Nanobody design against a bacterial HIT family protein

The target is a bacterial protein of the histidine triad (HIT) family, possibly a single domain of it. The site is made mostly of loops, with small contributions from strands and a helix. The binder is a 123-residue nanobody, numbered sequentially rather than by an antibody scheme.

Target sequence: MPAWSHPERWQALCSGEACPICRRKQPLDVVARLEASWLTMQEHAAVRGYACLVARTHAVDLHDLPPDEAAAFMRDAQRVSRVLAEATGAVKMNYEIHGNTLPHLHMHFYPRFAGDAFEGVPIDPLSIPGYVYERGEFAALRDAVVRGLG

Starting nanobody: DVQLVESGGGLVQPGGSLRLSCAASGFTSSIKQMGWFRQAPGKEREFIGAIIVSNGETFYAVSVKGRFTISRDNSKNTLYLQMNSLRPEDTAVYYCAAVSSPDGYPGPFFDYWGQGTLVTVSS

Backbone model:
């Protein structure tokens, strides 16, 4: 059942009261703090170089961010996109904003590669084998991203 | 709300075999992938492998490829880990995990976890 099928639970998530990011004061797996966001990266992800940009302000939808914060969030996304593309050698970056499970604004970055799963179409990250990093590969990639963000 | 319960852990001699089970209950129709992790004392949790529910495709960490096999009984919502040629280095608490989040929000990618079952490989 989707989260909004439980209206009280959904409202508590949307208000931030039940939001785990808000309760913890940051998301898990933060690798960098940017102008309006945190950047997170996880070793267990659908594609090599997956990252997630999480707004520091609790906002359900993009239109809920104050205009200056929305602009700053997009500047952060632009910086992250460039650094990830350089670090991974991706042929294209895909960007997705959902929040149907956790309505705290966040943007997924999916680096795309020639020959990848769903080549040429949007990725379904839940229907493919996750990327298995070799020993030391994830740490090296994470460190390169952090260095590129400066 | 998915619940995962592992079983089958225990003491086994080097070179032996052991089969772990993970029973899933609750809203199991939401599960898209299931997998196994392990954590040895003093070490970080290590990915072992996973299976995609929709097509049965499996994938494994290099450290266990060829020795461990993941399978799933769809009719019982049960995940299995067959471990062969066990070594003392395989001693760890083994965790079952599941992916059910539609938007795949980050860490961890697996959003449901069992409590773990201990495997000890020792003579």

At the start, the nanobody's CDR1 and CDR2 lie against the target loop from Leu126 to Gly130, and its framework residues Phe37 and Phe47 meet target His44. CDR3 reaches the target stretch from His98 to His108. All structures and effects on binding here are modeled estimates, untested by experiment. Each variant is made from the best design so far, called the parent, and compared with it.

Q33R, in CDR1, is predicted to bind far more weakly. The parent's Gln33 hydrogen-bonds to the backbone of target Leu126 and Ile128, whereas the variant has no reliable pose. An amide can both donate and accept hydrogen bonds, and the longer, donor-only arginine side chain probably cannot match it.

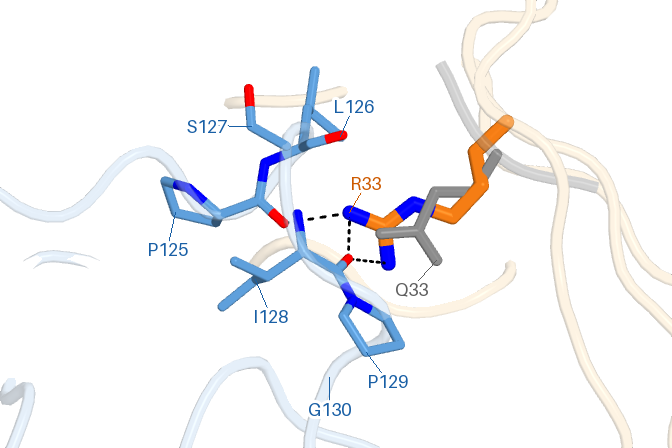
Q33R beside target Leu126 and Ile128, with the old side chain gray, the new one orange and target residues blue. In every panel, a dashed line is a polar contact in that particular model; some don't hold up in repeat predictions, and the text doesn't count them.

Q33Y underperforms by a wide margin in silico, and its placement on the target is uncertain. Tyrosine can hydrogen-bond, but its rigid ring probably holds the hydroxyl away from the backbone groups that glutamine reaches.

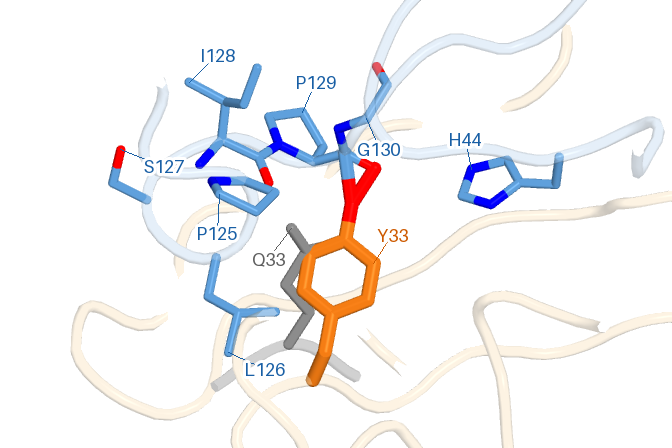
Q33Y with target His44 and the loop from Pro125 to Gly130.

With I52T, in CDR2, predicted binding is much weaker. The parent's Ile52 rests against target Ser127, Ile128 and Pro129, and the variant yields no dependable complex. Threonine keeps the branched shape but adds a hydroxyl, which may be costly to bury against this largely nonpolar patch.

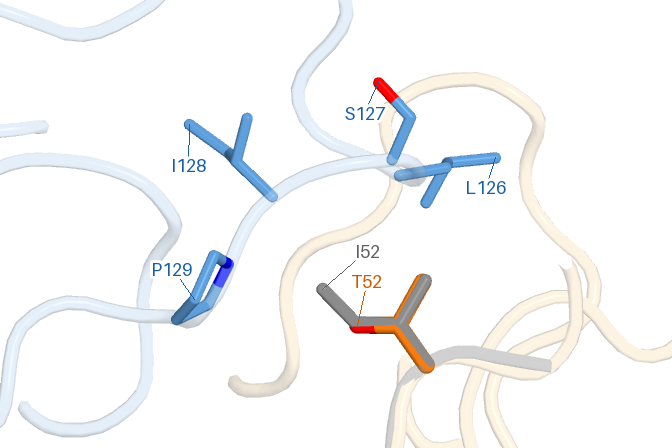
I52T laid onto the parent's pose, near target Ser127, Ile128 and Pro129.

The CDR3 edit P102M is predicted to bind more weakly. Binder Pro102 only grazes target Thr101 and Leu126, so lost contacts explain little, and the variant cannot be placed with confidence. Proline may matter by restricting the shape of CDR3.

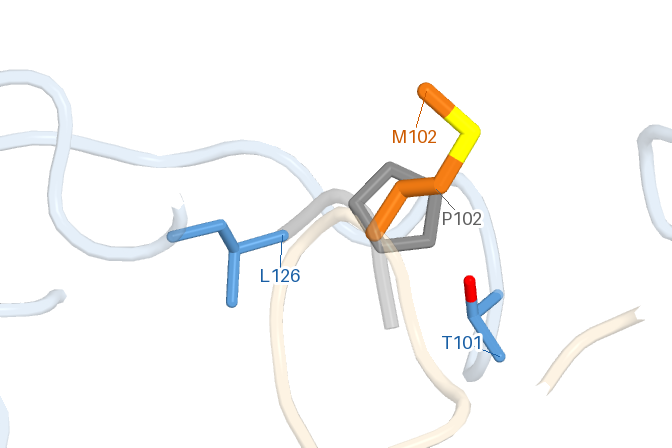
P102M near target Thr101 and Leu126.

F59P+V99I underperforms in silico. In the parent, CDR2 Phe59 lies on target Pro129 and Gly130, while CDR3 Val99 just brushes target Leu126. Proline removes the aromatic face and could distort the nanobody backbone, but with no trustworthy pose and neither edit tried alone, the cause stays open.

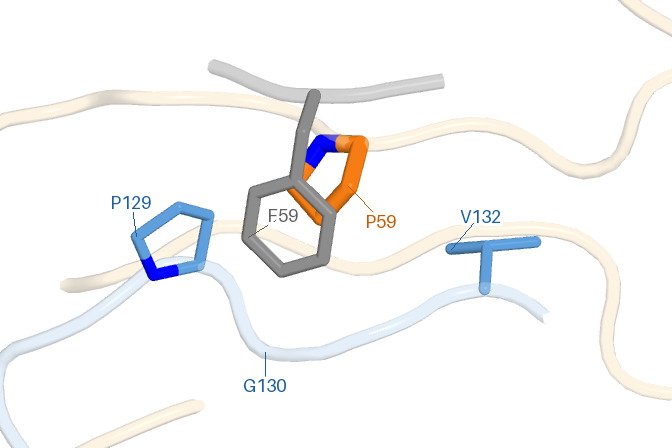
F59P beside target Pro129, Gly130 and Val132.

K32S, in CDR1, weakens predicted binding. Both lysine and serine contact target Leu126, so no partner is lost outright. The long aliphatic stem of lysine may simply cover the leucine better.

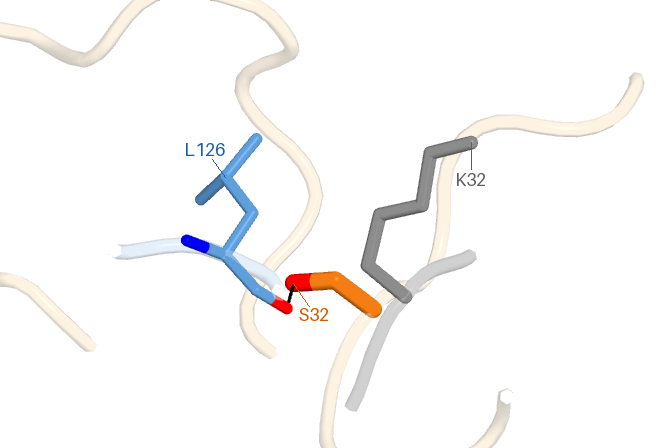
K32S next to target Leu126.

Y105Q, in CDR3, outperforms the starting design in silico and becomes the parent. Tyrosine touches target Ile21 and Leu102, and glutamine keeps only Leu102. Elsewhere, binder Pro102 settles against target Leu126, while binder Ile52 loses target Ser127. The direct contacts do not explain the gain, though a slimmer side chain may let CDR3 seat better.

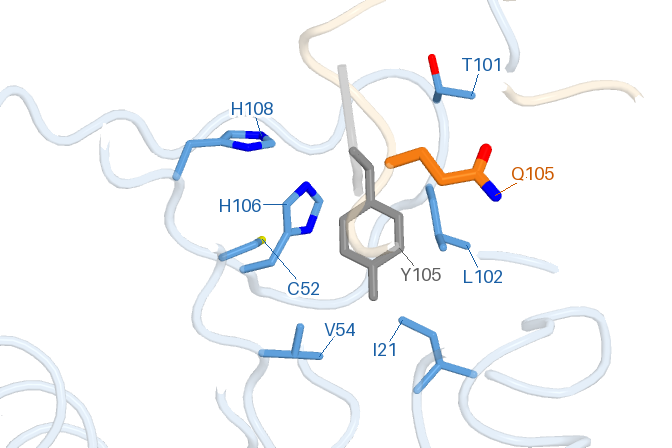
Y105Q with nearby target residues, including Ile21 and Leu102.

D103S+F109S, both in CDR3, is predicted to bind more weakly. In this parent, Asp103 lies against target His98, and Phe109 against target His44, Pro125 and Leu126. The new Ser103 has no lasting contact, Ser109 only skims target Gln42, and binder Gln33 loses its hydrogen bond to target Ile128. Either shortened side chain could account for the decline.

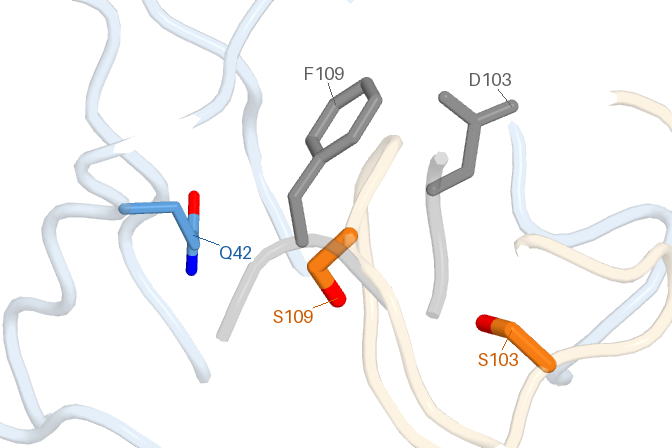
D103S+F109S near target Gln42, with the parent laid onto the variant's pose.

S100V, also in CDR3, leaves predicted binding about the same and is not kept. Serine makes only glancing contact with target Leu126, and valine has no steady partner, which suggests a peripheral position. Binder Ile52 regains target Ser127 as binder Pro102 loses target Leu126.

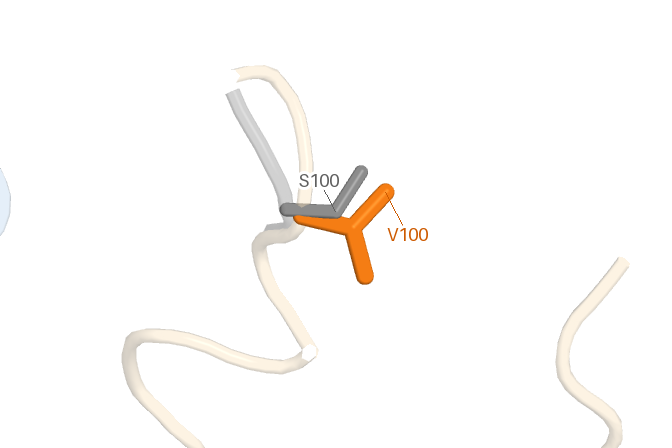
S100V, with no target residue close enough to be drawn.

I52V is predicted to bind more tightly and is carried forward with Y105Q. The parent's isoleucine meets target Ile128 and Pro129, and valine adds Ser127. Binder Phe59 also reaches target Val132, and binder Asp103 gains a hydrogen bond to target His106. Trimming the side chain may allow a closer approach. Valine resembles threonine in shape, so the contrast with I52T suggests a need for nonpolar character, although the parents differ.

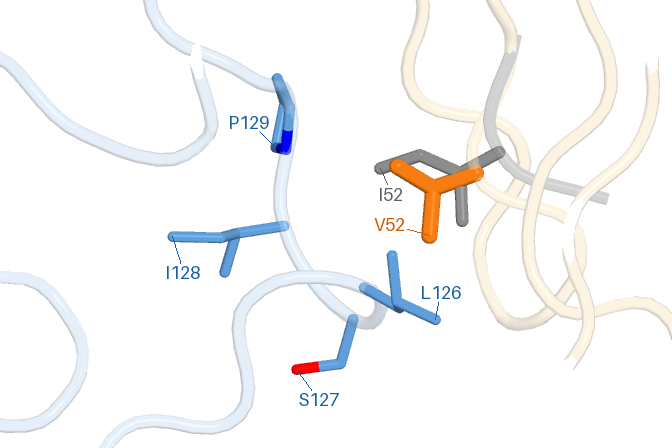
I52V beside target Ser127, Ile128 and Pro129.

F109Y underperforms the new parent in silico. Phenylalanine sits against target His44, Ala46 and Leu126, while tyrosine scarcely reaches target Gln42. Binder Gln33 also loses its packing against target Leu126, and binder Asp103 its bond to target His106. The added hydroxyl seems not to fit this arrangement.

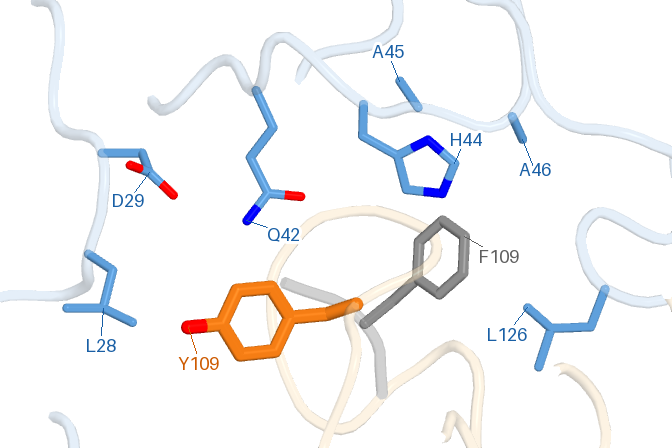
F109Y among target Gln42, His44, Ala46 and Leu126.

Q33R, made on the current parent, is again predicted to bind far more weakly. Here Gln33 packs against target Leu126 as well as bonding to the backbone of Leu126 and Ile128, and arginine gives no credible pose. The edits kept so far apparently do not ease the dependence on glutamine.

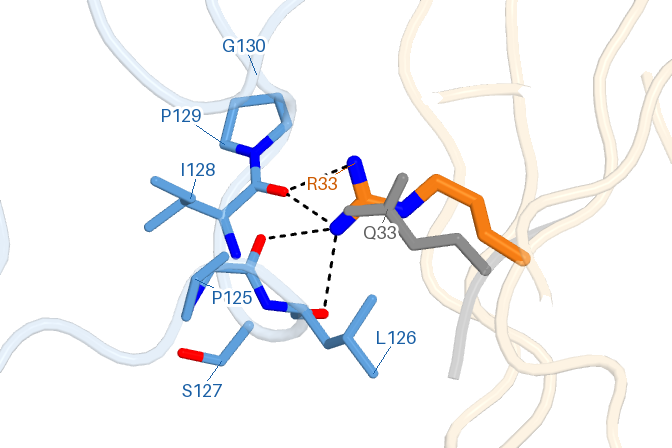
Q33R beside the target loop from Pro125 to Gly130.

Q105E underperforms heavily in silico. Gln105 has no persistent contact in this parent, and glutamate touches target Leu102. However, binder Asp103 loses hydrogen bonds to target His106 and the Thr101 backbone, and binder Phe109 loses target Ala46. Since the edit changes charge with little change in size, another carboxylate near Asp103 may unsettle CDR3 or be costly to strip of water.

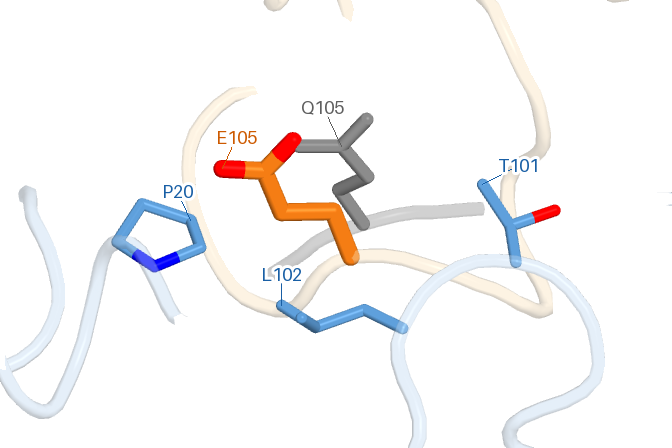
Q105E near target Pro20, Thr101 and Leu102.

F59Y+F109Y is predicted to bind more tightly, and both edits pass into the parent. Binder Tyr59 keeps phenylalanine's contacts with target Pro129, Gly130 and Val132 and adds a hydrogen bond to the Gly130 backbone. Binder Tyr109 retains target His44, trades Ala46 and Leu126 for Ala45, and bonds through its own backbone to target Gln42. Binder Gln33 and Val99 lose packing against target Leu126, and binder Asp103 its bond to target His106. Because F109Y alone underperforms on the same parent, the gain appears to need Tyr59, but whether Tyr109 helps or is merely tolerated is unresolved.

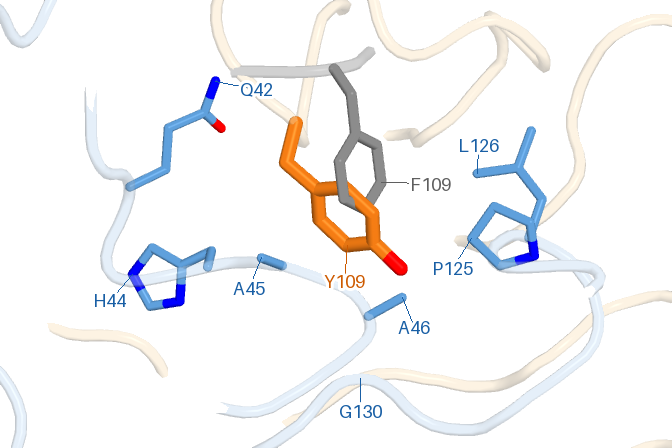
F109Y with target Gln42, His44, Ala45 and their neighbors.

For K32L+Q33L, predicted binding is much weaker. The parent's Lys32 covers target Leu126 and its Gln33 bonds to that loop's backbone, while the variant has no well-defined pose. A leucine side chain cannot make those bonds, which fits the earlier losses at position 33, though K32L may contribute.

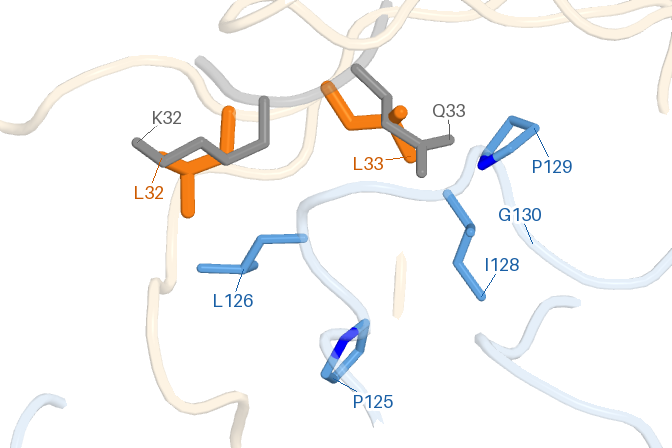
K32L+Q33L near target Leu126 and Ile128.

Q33F greatly underperforms in silico and gives no convincing complex. Phenylalanine brings bulk and no polar group to replace glutamine's bonds to the backbone of target Leu126 and Ile128. Given the tyrosine result, both shape and hydrogen bonding probably matter.

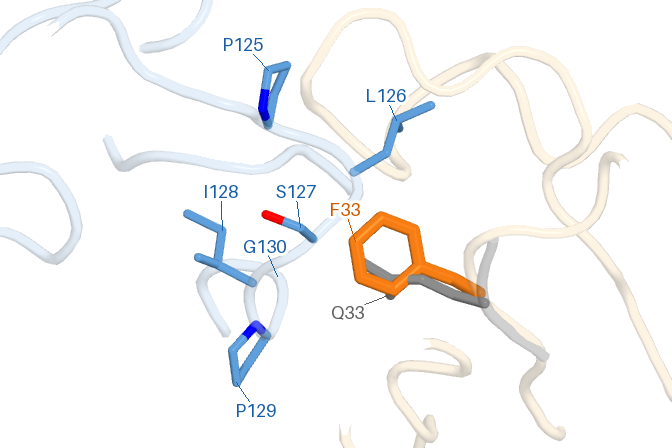
Q33F laid onto the parent's pose, beside target Pro125 to Gly130.

Y59F+P106D is predicted to bind more weakly. Binder Phe59 keeps the ring contacts but lacks the bond to target Gly130. In CDR3, Pro106 nestles among target Ile21, Val54, Leu102 and His106; aspartate instead lies against target Thr101 and Leu102, bonding to His106 and the Thr101 backbone. Binder Phe27 also loses target Met1, and binder Tyr109 its bond to target Gln42. The new polar contacts seem not to repay these losses, but the edits cannot be separated.

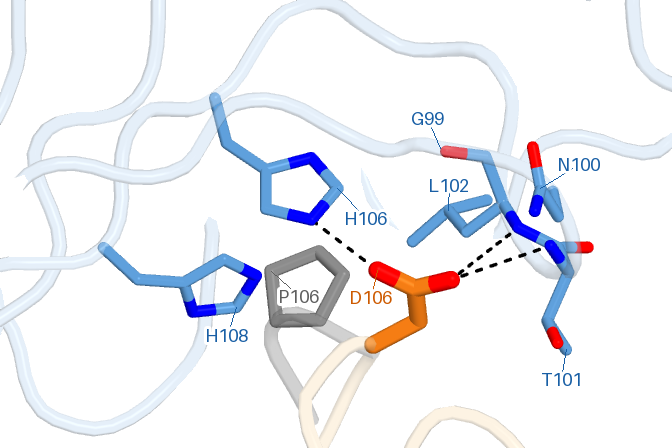
P106D near target Thr101, Leu102 and His106, with the parent laid onto the variant's pose.

The best design overall carries I52V+F59Y+Y105Q+F109Y. It is predicted to bind far more tightly than the starting nanobody, and its interface is modeled with confidence.

Final nanobody: DVQLVESGGGLVQPGGSLRLSCAASGFTSSIKQMGWFRQAPGKEREFIGAIVVSNGETYYAVSVKGRFTISRDNSKNTLYLQMNSLRPEDTAVYYCAAVSSPDGQPGPYFDYWGQGTLVTVSS

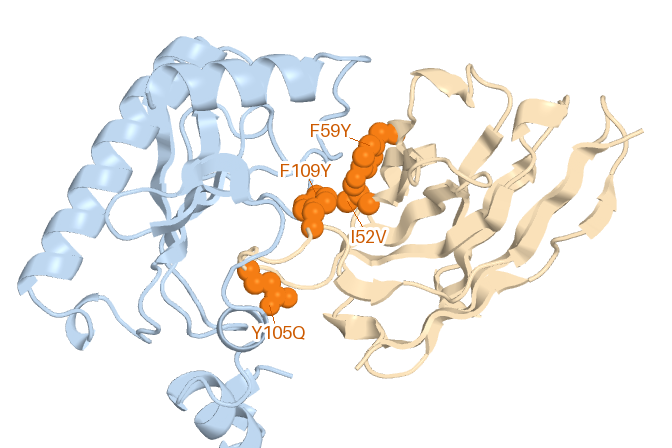
The final complex, with the target pale blue, the binder pale orange and side chains that differ from the start as orange spheres.

The predictions favor a binder that fits closely along the target loop from Leu126 to Val132 and hydrogen-bonds to its backbone. On the nanobody, that means glutamine at 33, a small nonpolar valine at 52 and an aromatic ring at 59, best seen as Tyr59 paired with Tyr109. Lysine at 32 and proline at 102, both against target Leu126, fare better than the serine and methionine tried in their places.

In CDR3, the favored design keeps Asp103 bonded to the target backbone from Gly99 to Thr101, a neutral glutamine at 105, Pro106 against target Ile21, Val54 and Leu102, and an aromatic residue at 109 on target His44. Support for binder Asp103 and Pro106 rests on contacts and paired edits only. The predictions argue against replacing Gln33 with a charged, aromatic or nonpolar residue, putting a polar group at 52 or a negative charge at 105, and using Tyr109 without Tyr59.